Target, a pyridoxamine 5'-phosphate oxidase N-terminal domain-containing protein from Chloroflexota: MFDEQMRSVLSQAVIVRFTTIRPDGYPHTVPVWFMLDGEELALFSVRDNRKVKNALANPKGCIAIGGDPVGSPCYLIDGDLVVADDRDQEMATRITRHYEEPDKAEEYLQSWQNEDFVVLRLKPRRVVKIS

Starting nanobody: QVQLVESGGGLVQPGGSLRLSCAASGFTFDFYNMGWFRQDPGKEREFVAALLIDDESTAYADSVKGRFTISRDNAKNTLYLQMNNPKPEDTAVYYCARWFAPLGKVNSKVVQYWGQGTQVTVSS

Computed backbone of the complex, before any changes:
Amino acid sequence: MFDEQMRSVLSQAVIVRFTTIRPDGYPHTVPVWFMLDGEELALFSVRDNRKVKNALANPKGCIAIGGDPVGSPCYLIDGDLVVADDRDQEMATRITRHYEEPDKAEEYLQSWQNEDFVVLRLKPRRVVKIS
Amino acid sequence: QVQLVESGGGLVQPGGSLRLSCAASGFTFDFYNMGWFRQDPGKEREFVAALLIDDESTAYADSVKGRFTISRDNAKNTLYLQMNNPKPEDTAVYYCARWFAPLGKVNSKVVQYWGQGTQVTVSS
Repeated sequence: MFDEQMRSVLSQAVIVRFTTIRPDGYPHTVPVWFMLDGEELALFSVRDNRKVKNALANPKGCIAIGGDPVGSPCYLIDGDLVVADDRDQEMATRITRHYEEPDKAEEYLQSWQNEDFVVLRLKPRRVVKIS
Repeated sequence: QVQLVESGGGLVQPGGSLRLSCAASGFTFDFYNMGWFRQDPGKEREFVAALLIDDESTAYADSVKGRFTISRDNAKNTLYLQMNNPKPEDTAVYYCARWFAPLGKVNSKVVQYWGQGTQVTVSS
């Protein structure tokens, strides 16, 4: 699904916009950290959270990345969401270390070591490149 | 540029009420977690209350639950803390905060932007 140029963009530690579907049918869009993991886009969350509840009720999701600065390419990636336990906080650890300097990453990881995290994986269905 | 400006602090009697405001600019107001922290001299800032964008819910420290209410006005880009029945131990500098992380546990280490603070003094 992702070519080499797109994988380069998806490997950047940038904040992206993640959309899930609310019970009332309106979109719920929030900024998230994410990581490209094979052919999937992964993010983590506490279990008791709106985007997790949305994904369990309706697996359709979208990630928007790029478009900043003006003129840069923007990718819209929609697909199906799968929610699973974040065993031993492995995905949370990988993502946090990807986004933060080592000392700060370890500080965050220690502060939330007892949190009940899940991983949300977006299995891409369609990619749209804008500009 | 992200700016958070608190107002509404001052002296209040125990059992009275006070409302703090935080005017926000430089970002899409309702796309981030926002909340209030407070600080006694010589201590770390402690969590008071949060609006969690991801959960569309509120969270409160046990010490203020039932007495304080957090709310927002998206039209004015303003966060509020309604402080009812304040106690002398609620005396502190109160800070408006914005953070990104989607965590259940909220502490000062995850806050990315702070306001400058507003003093609340509850007379004994």

The site spanned target strands bearing Arg17, His28, Val30 to Val32 and Phe44 to Val46, helices bearing Arg50, Lys51, Tyr108 and Trp112, and loops bearing Ile15, Trp33, Asn49, Glu100 and Glu115. Numbering is sequential along each chain, not by an antibody scheme. All structures and binding effects here, however believable, were computed and not measured. The starting nanobody, the first parent, had no reliably modelled pose.

Ala101Gly + Leu103Pro, in the binder's CDR3, performed on a par with the parent in silico. Adding backbone freedom at one position and restricting it at another left the pose unresolved.

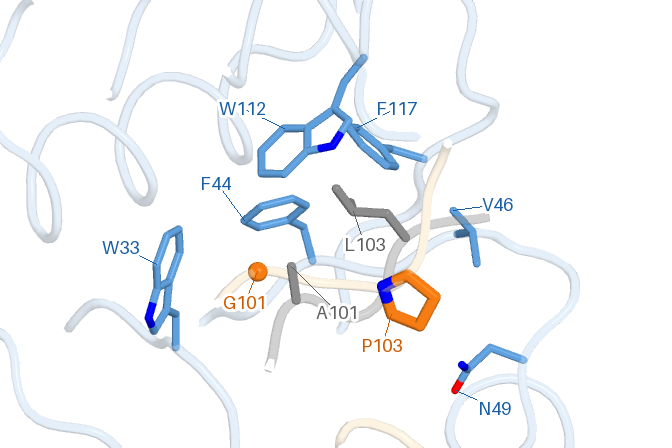
Ala101Gly + Leu103Pro near target Trp33, Phe44 and Trp112, with old side chains gray, new ones orange and target residues blue. Throughout, dashed lines are the polar contacts of just the one model drawn; the discussion ignores those that don't recur across predictions.

Phe31Tyr + Glu56Leu, in CDR1 and CDR2, was expected to leave affinity about unchanged. With an added hydroxyl and one less charge, the binder still had no dependable placement.

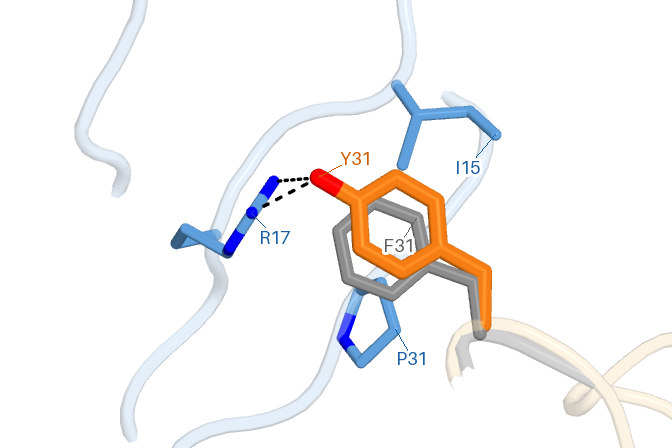
Phe31Tyr near target Ile15, Arg17 and Pro31, with the old binder laid onto the new pose.

Ile53Phe + Asp55Gly, both in CDR2, underperformed in silico. Neither parent nor variant docked convincingly, so contacts could not explain the decline.

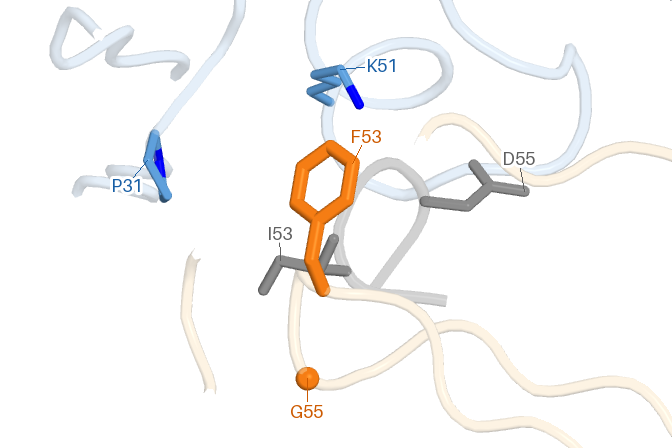
Ile53Phe + Asp55Gly near target Pro31 and Lys51, with the old binder laid onto the new pose.

With Asp55Gln + Lys105Asn, predicted affinity held level. Replacing charges in CDR2 and CDR3 with neutral amides did not settle the pose.

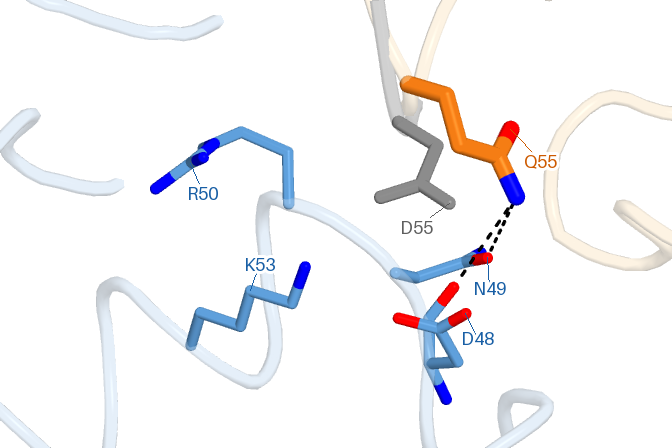
Asp55Gln near target Asp48, Asn49, Arg50 and Lys53.

Asp54Trp + Lys109Met was expected to reduce affinity. Both mutations traded charge for hydrophobic surface, but the pose remained uncertain and the cause unclear. The starting sequence stayed the parent.

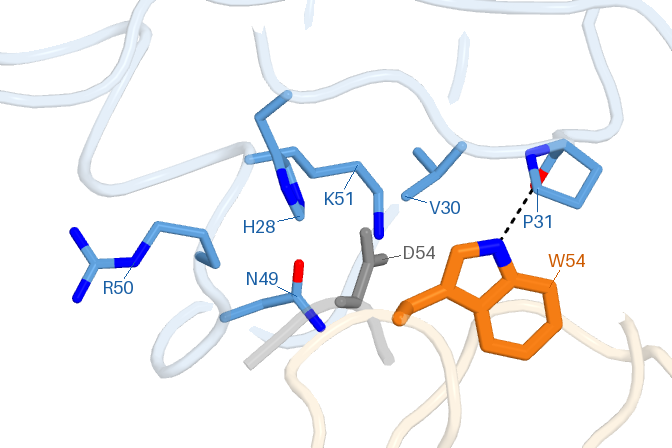
Asp54Trp near target His28, Val30, Asn49 and Lys51.

Pro102Phe, in CDR3, outperformed the parent by a wide margin in silico. A defined pose emerged, with the new ring against target Trp33, Phe44, Ser45 and Trp112 and its backbone hydrogen-bonded to that of target Val46. Phenylalanine probably suited this aromatic cluster, and removing proline also freed a backbone NH. This design became the parent.

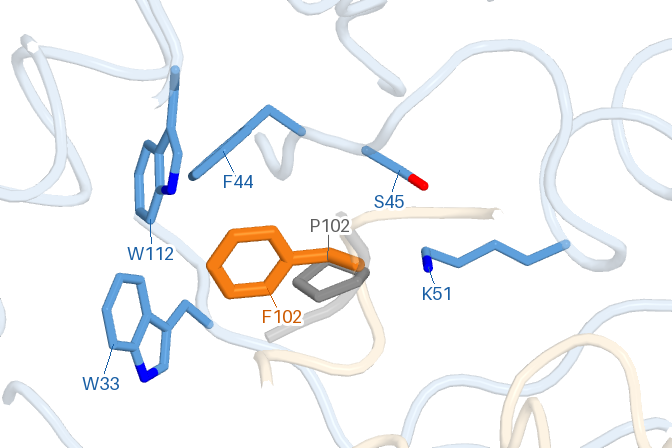
Pro102Phe among target Trp33, Phe44, Ser45 and Trp112.

With Glu56Asn, the modelled interface deteriorated sharply. Glu56 had formed a salt bridge with target Arg22 and both touched and hydrogen-bonded to target His28, whereas the shorter, neutral asparagine made no lasting contact. The salt bridge from binder Asp30 to target Arg17 also went, despite gains near target Asn49 and Arg50. The acid apparently helped hold this pose, and it was retained.

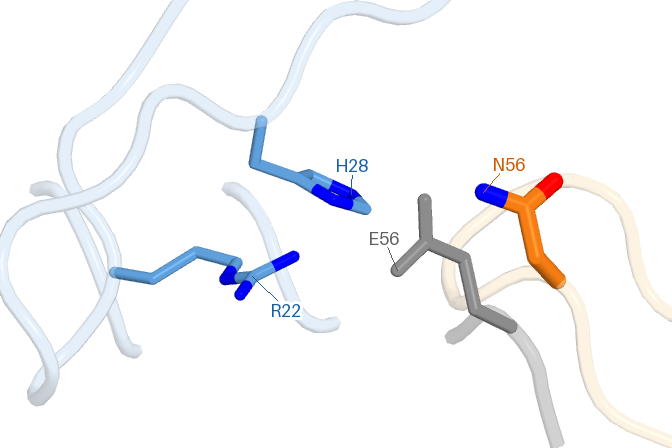
Glu56Asn near target Arg22 and His28.

Asp54Glu + Val110Leu was expected to enhance affinity. Glu54 kept the aspartate's salt bridge to target Lys51 and backbone hydrogen bond to His28, while newly reaching Val30 and hydrogen-bonding to Asn49. In CDR3, Leu110 added target Ser111 to the valine's contacts with Trp112 and Glu115. Longer side chains of unchanged chemistry may have fitted better, though their contributions were not separated. Both were carried forward.

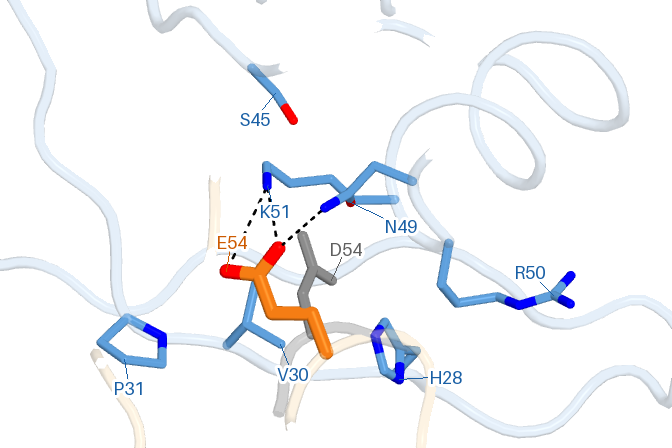
Asp54Glu near target His28, Val30, Asn49 and Lys51.

The modelled interface improved with Phe31Asp + Phe100Pro. Binder Phe31 had lain against target Ile15, Pro31, Val32 and Trp33; the aspartate kept Ile15 and Pro31 and formed a salt bridge with Arg17. In CDR3, Pro100 retained the old ring's contact with target Trp33 but not Tyr108 or Trp112. The pose shifted, bringing binder Glu54 against target His28 and the Arg50 backbone, and breaking the bridge from binder Glu56 to target Arg22. Charge pairing and reseating may have outweighed the lost aromatic surface. The pair entered the parent together.

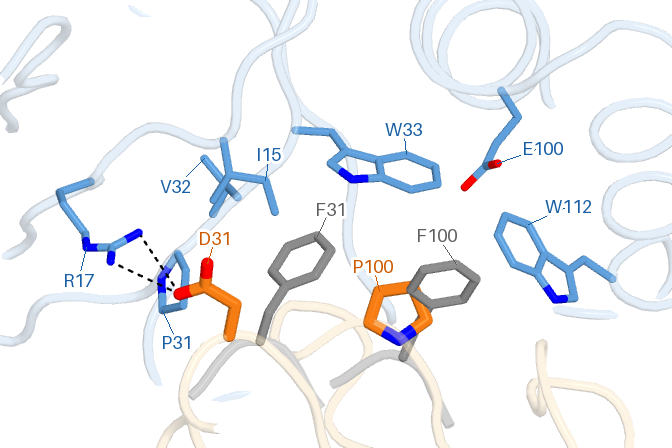
Phe31Asp + Phe100Pro near target Ile15, Arg17, Pro31 and Trp33.

Gly104Asn + Tyr113Trp, both in CDR3, roughly matched the parent in silico. Asn104 preserved the glycine's backbone hydrogen bond to target Asn49. Tyr113 had only grazed target Lys104 and Tyr108, whereas tryptophan rested on the former and hydrogen-bonded to the latter. Losses elsewhere, including the backbone bond from binder Phe102 to target Ser45, may have offset this. Neither mutation was kept.

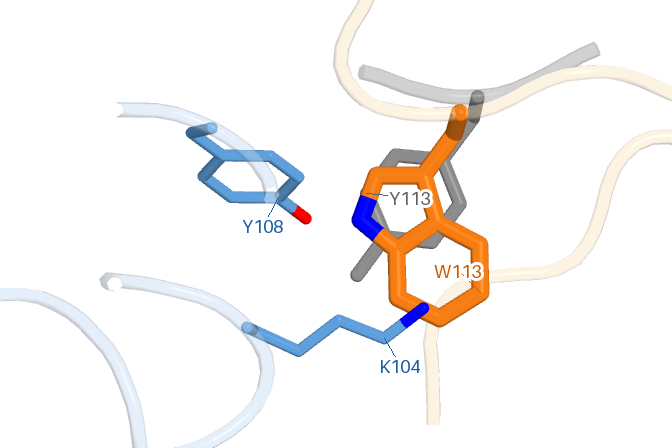
Tyr113Trp near target Lys104 and Tyr108.

Glu54Trp + Leu103Gly was expected to reduce affinity greatly. The model could no longer place the binder reliably. Glu54 had supplied hydrogen bonds and a salt bridge around target His28, Arg50 and Lys51, while Leu103 had covered target Phe44, Ser45, Val46 and Trp112. Losing either the charge or the hydrophobic cover could have been responsible.

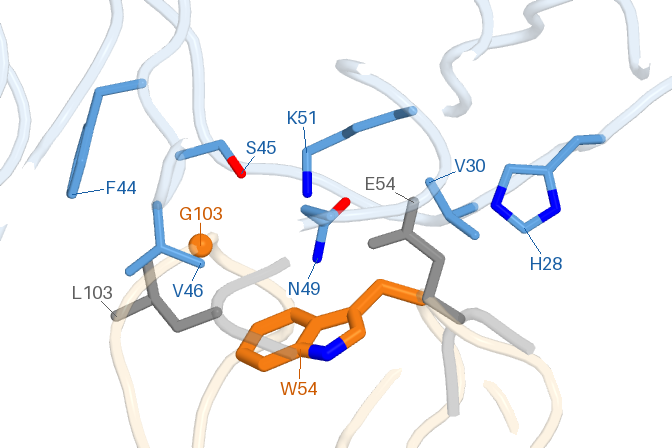
Glu54Trp + Leu103Gly near target His28, Phe44, Val46 and Lys51.

Gly104Tyr + Leu110Pro underperformed badly in silico. Tyr104 lost the backbone bond to target Asn49 and merely brushed that region. Pro110 skimmed target Ser111 and Trp112, where leucine had sat against Trp112 and Glu115. Since asparagine had been tolerated at binder position 104, the tyrosine's bulk or the proline's rigidity was a likelier cause than losing glycine itself.

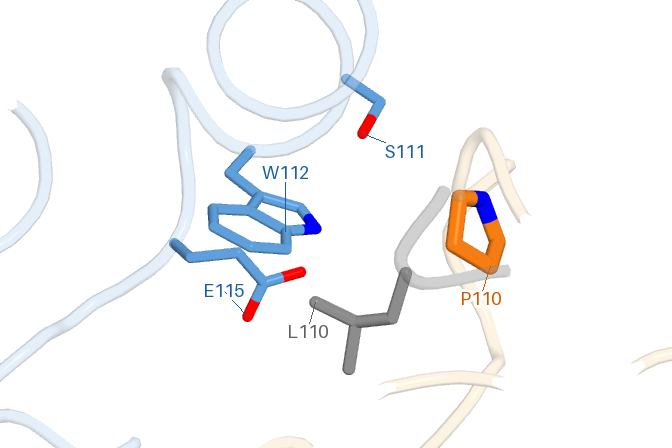
Leu110Pro near target Ser111, Trp112 and Glu115.

A steep deterioration of the modelled interface followed Asp31Pro + Asp55Trp. Proline kept contact with target Pro31 but gave up Ile15 and the Arg17 salt bridge. Trp55 lay against target Asn49, Arg50 and Lys53, where the aspartate had made only glancing contact with His28 and Arg50. Binder Phe102 also lost its hold on target Val32 and Lys51. The added surface apparently did not compensate for removing acids near basic residues.

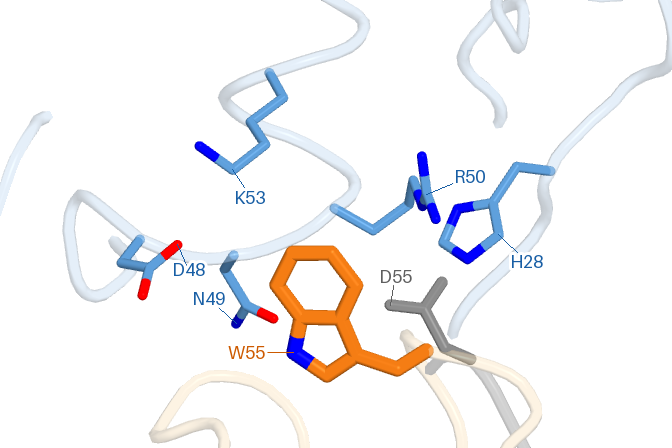
Asp55Trp near target Asn49, Arg50 and Lys53.

Leu110Tyr + Tyr113Met was expected to cause a large drop in affinity. Tyr110 hydrogen-bonded to target Glu115 but left Trp112, and Met113 lost even the tyrosine's faint contacts. Binder Leu103 came away from target Phe44 and Ser45, suggesting that the changes disturbed the seating of CDR3.

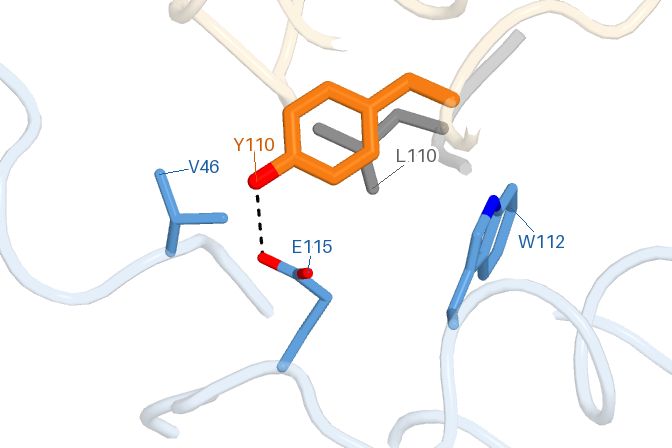
Leu110Tyr near target Val46, Trp112 and Glu115.

Leu110Asn + Gln112Asn also fell far below the parent in silico. Asn110 exchanged the leucine's contacts with target Trp112 and Glu115 for a hydrogen bond to the Ser111 backbone. Binder Asn112 still touched target Tyr108 but lacked the glutamine's hydrogen bond to target Glu100. Lost nonpolar contact and shorter reach were both plausible causes.

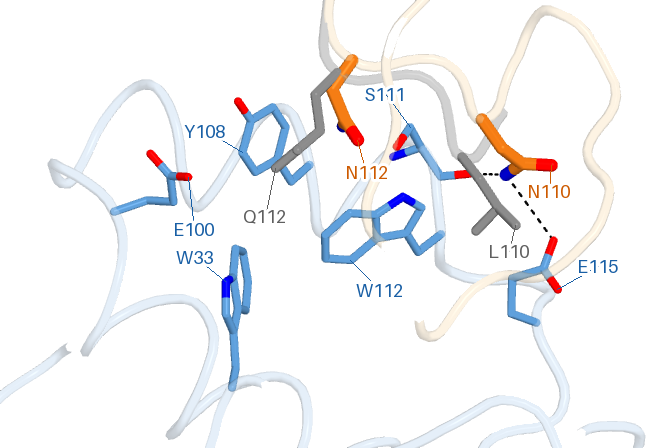
Leu110Asn + Gln112Asn near target Glu100, Tyr108, Ser111 and Trp112.

Asp30Tyr + Ile53Leu, in CDR1 and CDR2, made little difference to predicted affinity. Asp30 had grazed target Pro31 and Ile53 had rested on it; neither replacement kept a steady contact. Those contacts therefore seemed peripheral, and the parent stood.

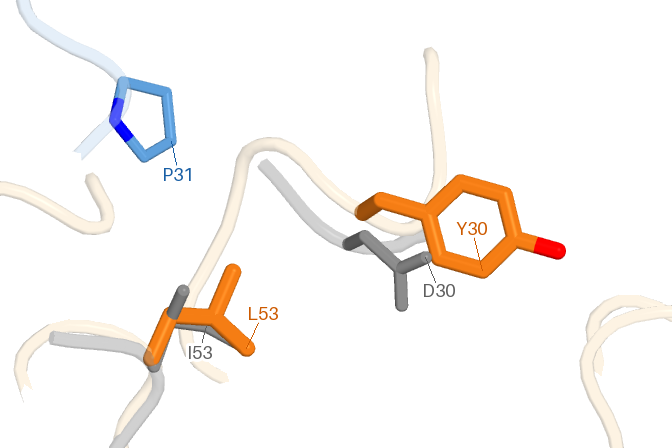
Asp30Tyr + Ile53Leu near target Pro31.

The best design overall carried Phe31Asp + Asp54Glu + Phe100Pro + Pro102Phe + Val110Leu. It far outperformed the start in silico and had a confidently modelled interface.

Final nanobody: QVQLVESGGGLVQPGGSLRLSCAASGFTFDDYNMGWFRQDPGKEREFVAALLIEDESTAYADSVKGRFTISRDNAKNTLYLQMNNPKPEDTAVYYCARWPAFLGKVNSKLVQYWGQGTQVTVSS

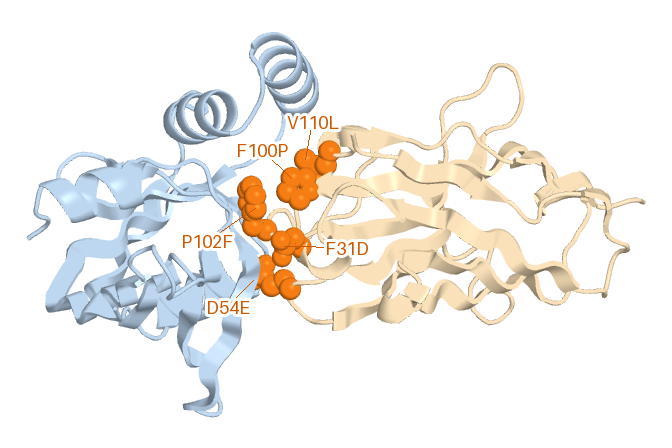
The final complex, target pale blue and binder pale orange, with side chains that differ from the start as orange spheres.

The predictions favored a hydrophobic CDR3 center flanked by acids. Binder position 102 called for an aromatic ring against target Val32, Trp33 and Phe44, the only gain traced to a single mutation. Beside it, Leu103 covered target Phe44, Val46 and Trp112. Evidence from paired mutations supported glutamate at binder 54 for target His28 and Lys51, aspartate at binder 31 for target Arg17, proline at binder 100 against target Trp33, and an aliphatic side chain at binder 110 against target Trp112. At the rim, binder Lys105 and Asn107 engaged target Glu115, and binder Gln112 reached target Glu100.

The predictions disfavored asparagine at binder 56, at least in the earlier pose. They also disfavored designs with tryptophan at binder 54 or 55, proline at 31, glycine at 103, tyrosine at 104, or proline, tyrosine or asparagine at 110, although each of these came with a second mutation. Larger side chains at the rim gave no predicted benefit when the central contacts loosened with them.